The binder covers a patch of an HTH lysR-type domain-containing protein from Gammaproteobacteria, where a helix bearing hydrophobic and charged side chains lies beside an acidic helix end and the polar loop that follows it.

Target sequence: MFLHGIEIKILTTKKQLEFLKLIVRDLETIDFRTLSIFVTTCRLMSLTRCADEMSLPKSTVSKAISKLEEHLQTRLLERSTRSIQMTEAGQVILGRAHKS

The binder is a nanobody (VHH), which starts as: QVQLVESGGGSVQAGGSLRLSCAASGSTSRLRVLGWFRQAPGKEREGVAALFKRGGLTYYADSVKGRFTVSLDNAKNTVYLQMNSLKPEDTALYYCAAARYWHFNLLAEKYYDYWGQGTQVTVSA

The two are predicted to dock like this:
């Protein structure tokens, strides 16, 4: 069961827990800059504010998040025209990124 | 783009078996999830089975667990649905679908990026 303060109903199945273990392991092979961009974006809940704080183009922030999502084979953020939200996988990765 | 072509549908009596195939072609290198959905007359389309290529993880609707098996032949880019112990309530148009990303609920159709045209399965009493 994943315990970063979030109860995810689908974590009651063995197969879904196996996937979460796989994505956490992949986190160890991604560069720290990409992880930093993801963590900062989640703290600010805004790609634009992340880009401003880190003095990066917004496109660089977006590409880094996409790179992480492609590496992990799952979406970490869901975006609408007005906001972003972390996915369940995004919350897992955020918790693990603090430990690295 | 990606094209998905289903085959293997047909008519069978209750208790029988069928194997559906779905051949994927085109830009398939980023397809990571393959799923089967079905739509019975007058009902909403529902997820039946899915396979996440990494780790070979499989997922099934409760109504088909133990009777249906999803599998993948990577060399042929073909996903299969082996359907055993068929019941009249399994009668439906069956669709193959593919997604670029894993999600916690792989039986929800909103997560799938590409869809086949469907193949009819009819199970008579």
């Amino acid at each position: 069961m994943f315990l970063h303060g979030i109860e995810i109903k689908i974590l009651t199945t063995k197969k879904q827990l196996e996937f979460l273990k796989l994505i956490v392991r992949d986190l160890e092979t991604i560069d720290f800059r990409t992880l930093s961009i993801f963590v900062t974006t989640c703290r600010l809940m805004s790609l634009t504010r992340c880009a401003d704080e880190m003095s990066l183009p917004k496109s660089t922030v977006s590409k880094a998040i996409s790179k992480l999502e492609e590496h992990l084979q799952t979406r970490l953020l869901e975006r609408s025209t007005r906001s972003i939200q972390m996915t369940e996988a995004g919350q897992v990765i955020l918790g693990r990124a603090h430990k690295s | 783009q990606v094209q998905l072509v289903e085959s293997g549908g047909g008519s069978v009596q209750a208790g029988g078996s069928l194997r559906l195939s779905c051949a994927a072609s085109g830009s398939t290198s980023r397809l990571r999830v393959l799923g089967w959905f079905r739509q019975a007359p007058g009902k909403e389309r529902e997820g039946v089975a899915a396979l996440f290529k990494r780790g070979g993880l499989t997922y099934y609707a409760d109504s088909v667990k133990g009777r249906f098996t999803v599998s993948l032949d990577n060399a042929k880019n073909t996903v299969y649905l082996q359907m055993n112990s068929l019941k009249p309530e399994d009668t439906a148009l069956y669709y193959c679908a593919a997604a670029r990303y894993w999600h916690f609920n792989l039986l929800a159709e909103k997560y799938y990026d590409y869809w086949g045209q469907g193949t009819q399965v009819t199970v008579s009493a």

Numbering runs sequentially along each chain, with no antibody scheme. All structures and binding effects here are computed predictions, and none is an experimental measurement.

In the starting design, binder R30 and R32 in CDR1 form salt bridges with target E70. CDR2 lies along the target helix running through K15, F19, L22 and D26. In CDR3, binder Y101 and W102 follow the target loop from Q73 to R75, while binder F104 rests against target L20, E88 and A89.

Trial 1 changes R to T at position 30, Y to F at position 59 and Y to A at position 101. Predicted affinity is far lower, so the starting design stays. Beforehand, binder R30 pairs with target E70, binder Y59 touches target K15, and binder Y101 hydrogen-bonds to target E70 while covering the adjoining loop. The variant cannot be placed reliably. Losing both a charge and a ring near target E70 is a plausible cause, but the edits are not separated.

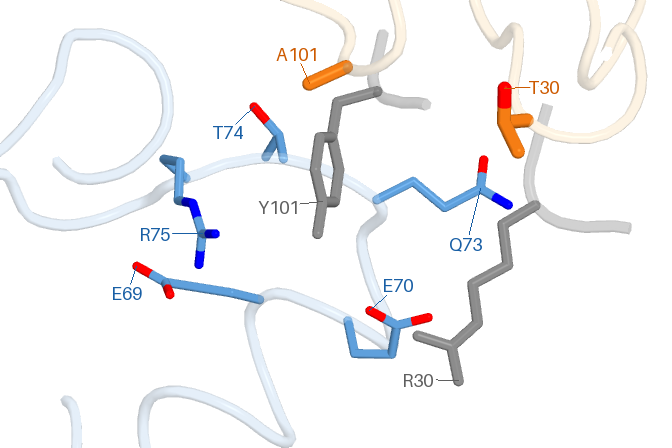
Y to A at position 101 and R to T at position 30 near target E70 and R75, with old side chains gray, new ones orange and target residues blue. Only one of the repeated predictions is pictured each time, with dashes for its possible hydrogen bonds; the discussion ignores those that don't recur across predictions.

Trial 2, R to G at position 54, is predicted to be very harmful and is dropped. Binder R54 lies against target L22, hydrogen-bonds to its backbone and forms a salt bridge with target D26. With glycine, no dependable pose emerges. Removing the side chain probably costs CDR2 a support and may also loosen the loop.

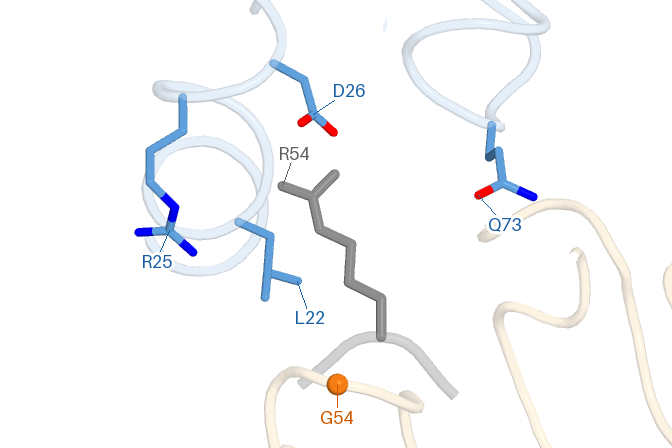
R to G at position 54, beside target L22, R25 and D26.

Trial 3 combines L to I at position 57 with H to Y at position 103. The result is a better predicted binder, and both edits carry forward. Binder residue 57 moves from target E18 and F19 to L22. Binder H103 only grazes target R75, whereas tyrosine settles against it. A larger aromatic face suits arginine's flat charged group, though either edit could supply the gain.

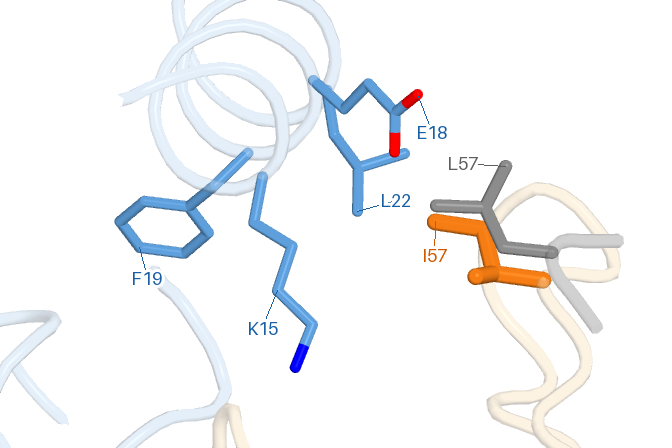
L to I at position 57, with target E18, F19 and L22.

Trial 4 makes F to L at position 104 and L to E at position 106. The pair is computed to be unfavorable and is set aside. Leucine keeps the phenylalanine's contacts with target F19 and E88 but trades Q16 for A89. Binder residue 106, previously without a steady partner, gains a salt bridge to target K15, while binder W102 loses its backbone hydrogen bond to target T74. The added charge pair apparently does not repay the losses.

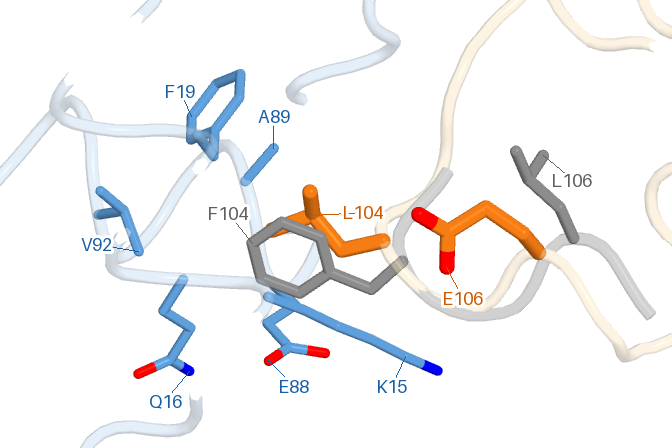
F to L at position 104 and L to E at position 106, near target K15, F19 and E88.

Trial 5 makes F to L at position 104 alone. Predicted affinity is lower than for the best design so far, so phenylalanine stays. Leucine still touches target Q16 and E88 but no longer reaches F19, suggesting that the smaller side chain fills this site less well in the current CDR3.

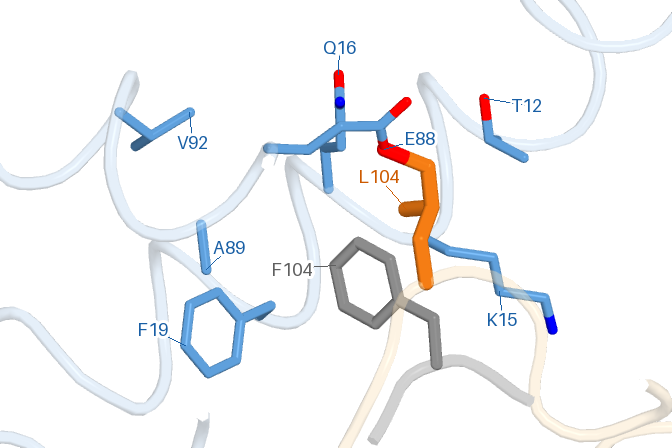
F to L at position 104, among target Q16, F19 and E88.

Trial 7 and trial 6 both start from the design of trial 3. Trial 6, R to K at position 54 with Y to V at position 103, gives a far poorer predicted binder and is discarded. The original residues engage target L22 and D26, and target R75, respectively, but the variant's placement is uncertain. Lysine keeps the charge with less hydrogen-bonding reach, and valine lacks the aromatic face, so either could contribute.

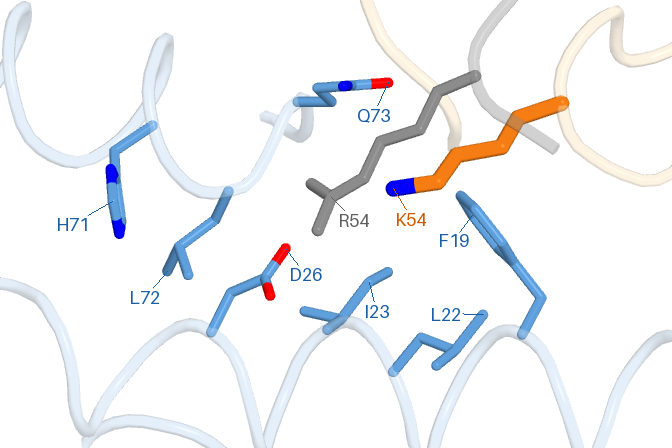
R to K at position 54, near target L22, D26 and Q73.

Trial 7 changes Y to L at position 101, W to G at position 102 and Y to H at position 111. The set is predicted to be beneficial and becomes the best design so far. Binder L101 gives up the hydrogen bond to target E70 and lies across target E69, Q73, T74 and R75. Binder G102 loses tryptophan's packing against target F19 and the bond to T74, but now pairs backbone to backbone with target R75 as well as Q73. Glycine may let the main chains fit more closely, although its effect is not isolated. Binder residue 111 makes no lasting contact in either form.

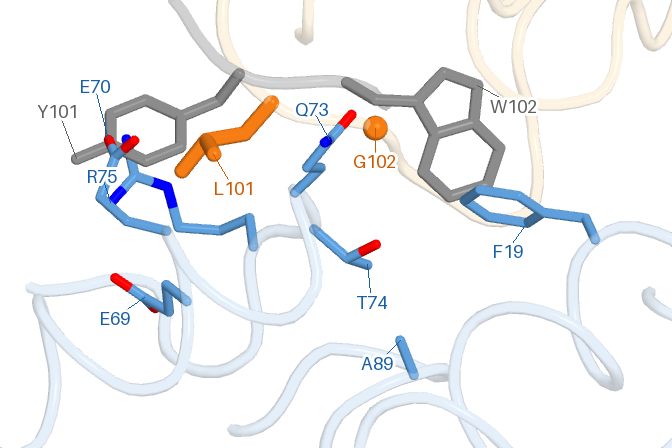
Y to L at position 101 and W to G at position 102, with target F19, E70, Q73 and R75.

Trial 8 applies F to L at position 104 to this new design. Predicted affinity is higher, and leucine is kept. Here binder F104 sits among target L11, F19, L20, I23, E88, A89 and V92, while leucine covers a smaller patch of Q16, F19, L20 and E88. Unlike in trial 5, leucine retains target F19. The reversal suggests that the remodeled CDR3 changes which side chain fits best.

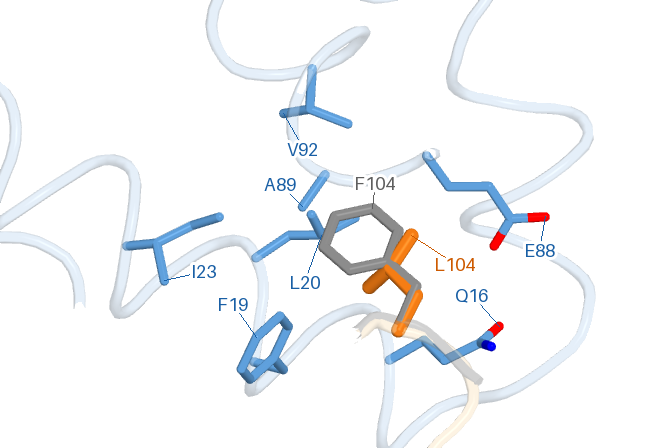
F to L at position 104, among target Q16, F19, L20 and E88.

Trial 9 introduces R to G at position 30, R to G at position 54 and Y to K at position 103. Together they are predicted to be strongly deleterious, and none is kept. The arginines had paired with target E70 and D26, while binder Y103 had touched target R75, E78 and T87 and hydrogen-bonded to E78. No trustworthy pose remains, perhaps because all three CDRs lose support at once.

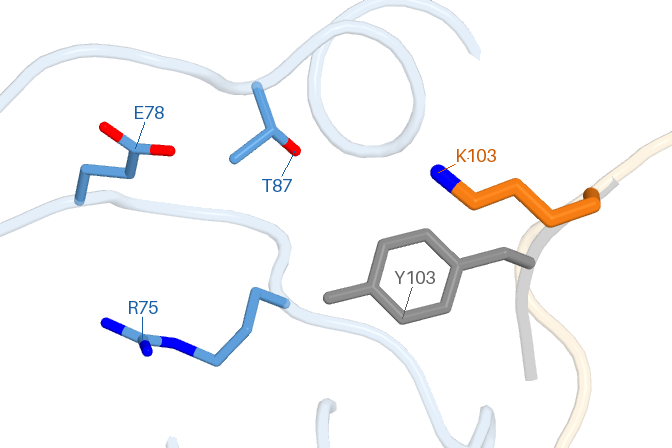
Y to K at position 103, beside target R75, E78 and T87.

Trial 10, Y to F at position 59, is predicted to be helpful and carries forward. The ring keeps its contact with target K15 and adds Q16, while binder I57 lets go of target K15. Without the hydroxyl, the ring may sit more comfortably against the aliphatic stems of these polar side chains.

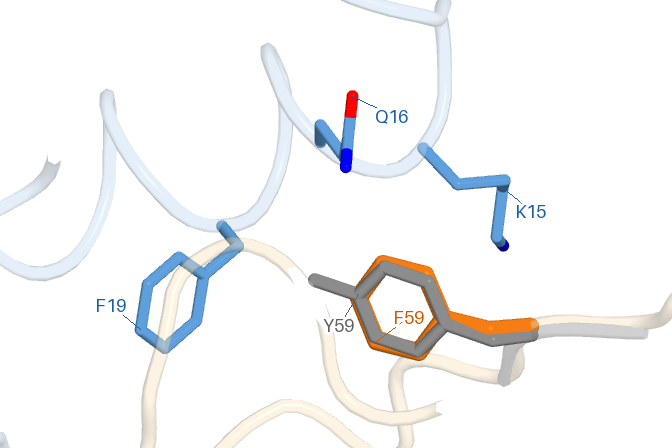
Y to F at position 59, with target K15, Q16 and F19.

Trial 11 changes R to N at position 54. The edit is predicted to be neutral, and arginine stays. Asparagine loses the salt bridge to target D26, but keeps against target L22 and adds Q73. Set beside glycine's result in the starting design, this suggests that packing on L22 matters more than positive charge.

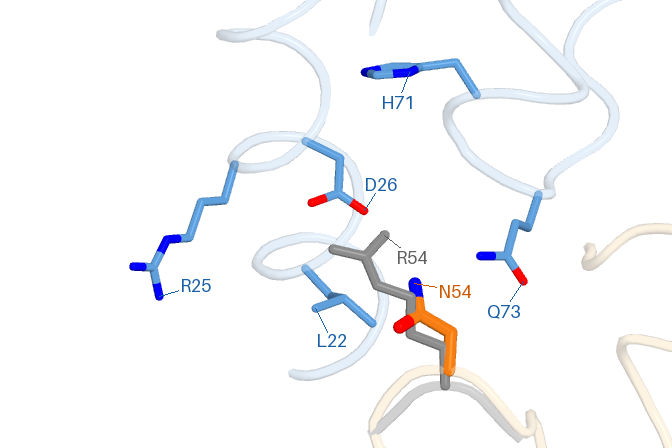
R to N at position 54, near target L22, D26 and Q73.

Trial 12 makes R to L at position 30, R to Y at position 54 and G to A at position 102. Predicted affinity is much lower, and the edits are dropped. The binder shifts, the salt bridges from positions 30 and 54 disappear, and tyrosine only brushes target L22. Binder A102 touches target F19 and keeps the backbone bond to Q73 but loses the one to R75. Any of these changes could contribute.

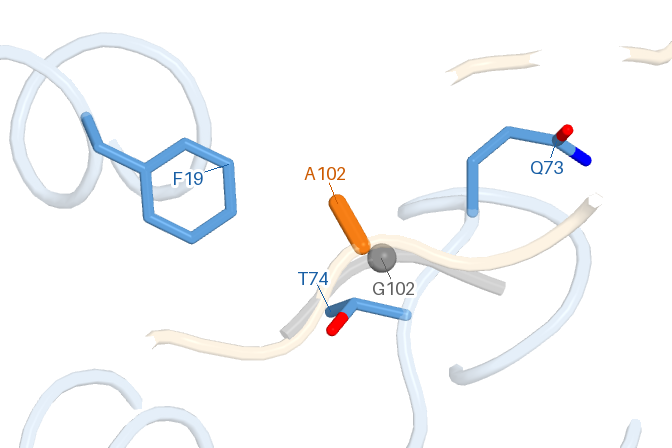
G to A at position 102, with target F19, Q73 and T74.

Trial 13, L to F at position 101, leaves predicted affinity about the same, so leucine remains. Phenylalanine covers the same target residues plus E70, while binder R100 loses its salt bridge to that glutamate. The gain and loss may offset each other.

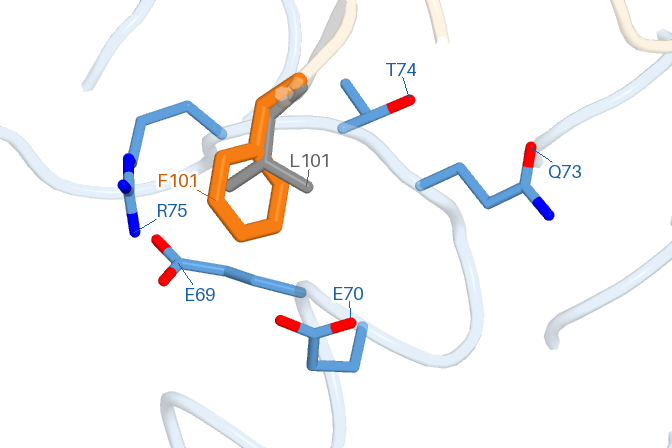
L to F at position 101, beside target E69, E70 and Q73 through R75.

Trial 14 combines L to Y at position 101, G to N at position 102 and L to P at position 104. This is computed to be highly unfavorable and is not retained. There is no reliable pose to inspect. In the best design so far, binder L101 and G102 follow the target loop, and binder L104 makes a backbone hydrogen bond to target Q16. Asparagine could crowd the loop pairing, and proline restricts the backbone and removes its amide hydrogen.

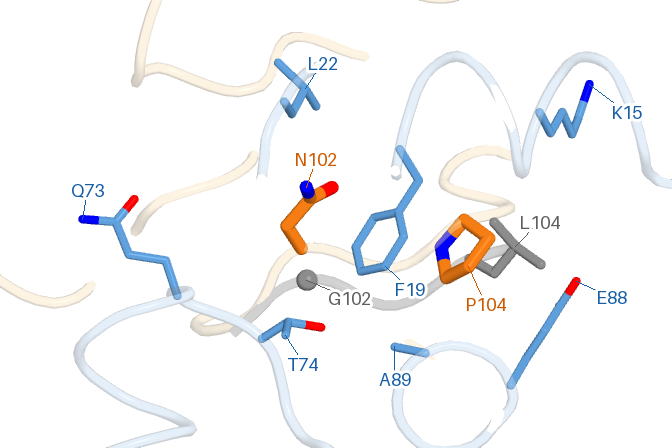
L to P at position 104 and G to N at position 102, near target F19, Q73 and E88.

Trial 15 changes R to L at position 100. It is predicted to be harmless but brings no gain, so arginine stays. The salt bridge to target E70 goes, and leucine finds no steady partner. Binder R30 and R32 also pair with that glutamate, which may make this charge dispensable.

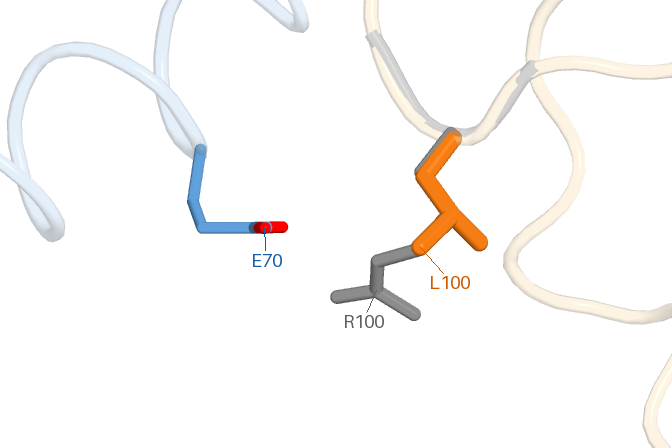
R to L at position 100, with target E70.

Trial 16, G to H at position 102, yields a far poorer predicted binder, and glycine stays. Histidine preserves the backbone bonds to target Q73 and R75 and adds packing against F19 and T74. However, binder F52 and I57 lose target F19, and binder F59 loses target Q16. In this design, the added side chain seems to displace CDR2 from the helix.

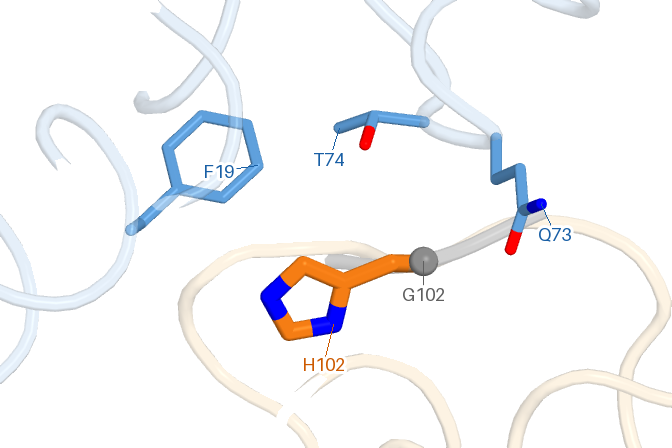
G to H at position 102, beside target F19, Q73 and T74.

The best design overall comes from trial 10 and is a far better predicted binder than the start, with a confidently modeled interface. Its new residues are I57, F59, L101, G102, Y103, L104 and H111.

Final sequence: QVQLVESGGGSVQAGGSLRLSCAASGSTSRLRVLGWFRQAPGKEREGVAALFKRGGITFYADSVKGRFTVSLDNAKNTVYLQMNSLKPEDTALYYCAAARLGYLNLLAEKHYDYWGQGTQVTVSA

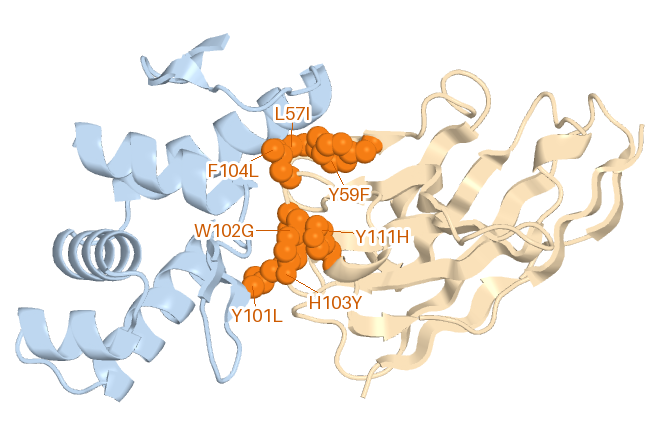
The final complex, with the target pale blue, the binder pale orange and side chains that differ from the start as orange spheres.

Against this target, the predictions favor a CDR3 that pairs its backbone with target Q73 and R75, with glycine at binder position 102. Around that glycine, they favor leucine or phenylalanine at 101, tyrosine at 103 facing target R75 and E78, and a hydrophobic residue at 104, where leucine is preferred only after the neighboring residues are remodeled. In CDR2, they favor nonpolar F52, I57 and F59 along the target helix from K15 to F19, plus arginine or asparagine at 54 against target L22. Binder R30 and R32 supply positive charge for target E70, though neither is tested alone, while the charge at 100 appears optional. The predictions argue against glycine at 54, histidine at 102, stripping several anchoring side chains together, and adding a local contact at the expense of existing backbone bonds or helix packing.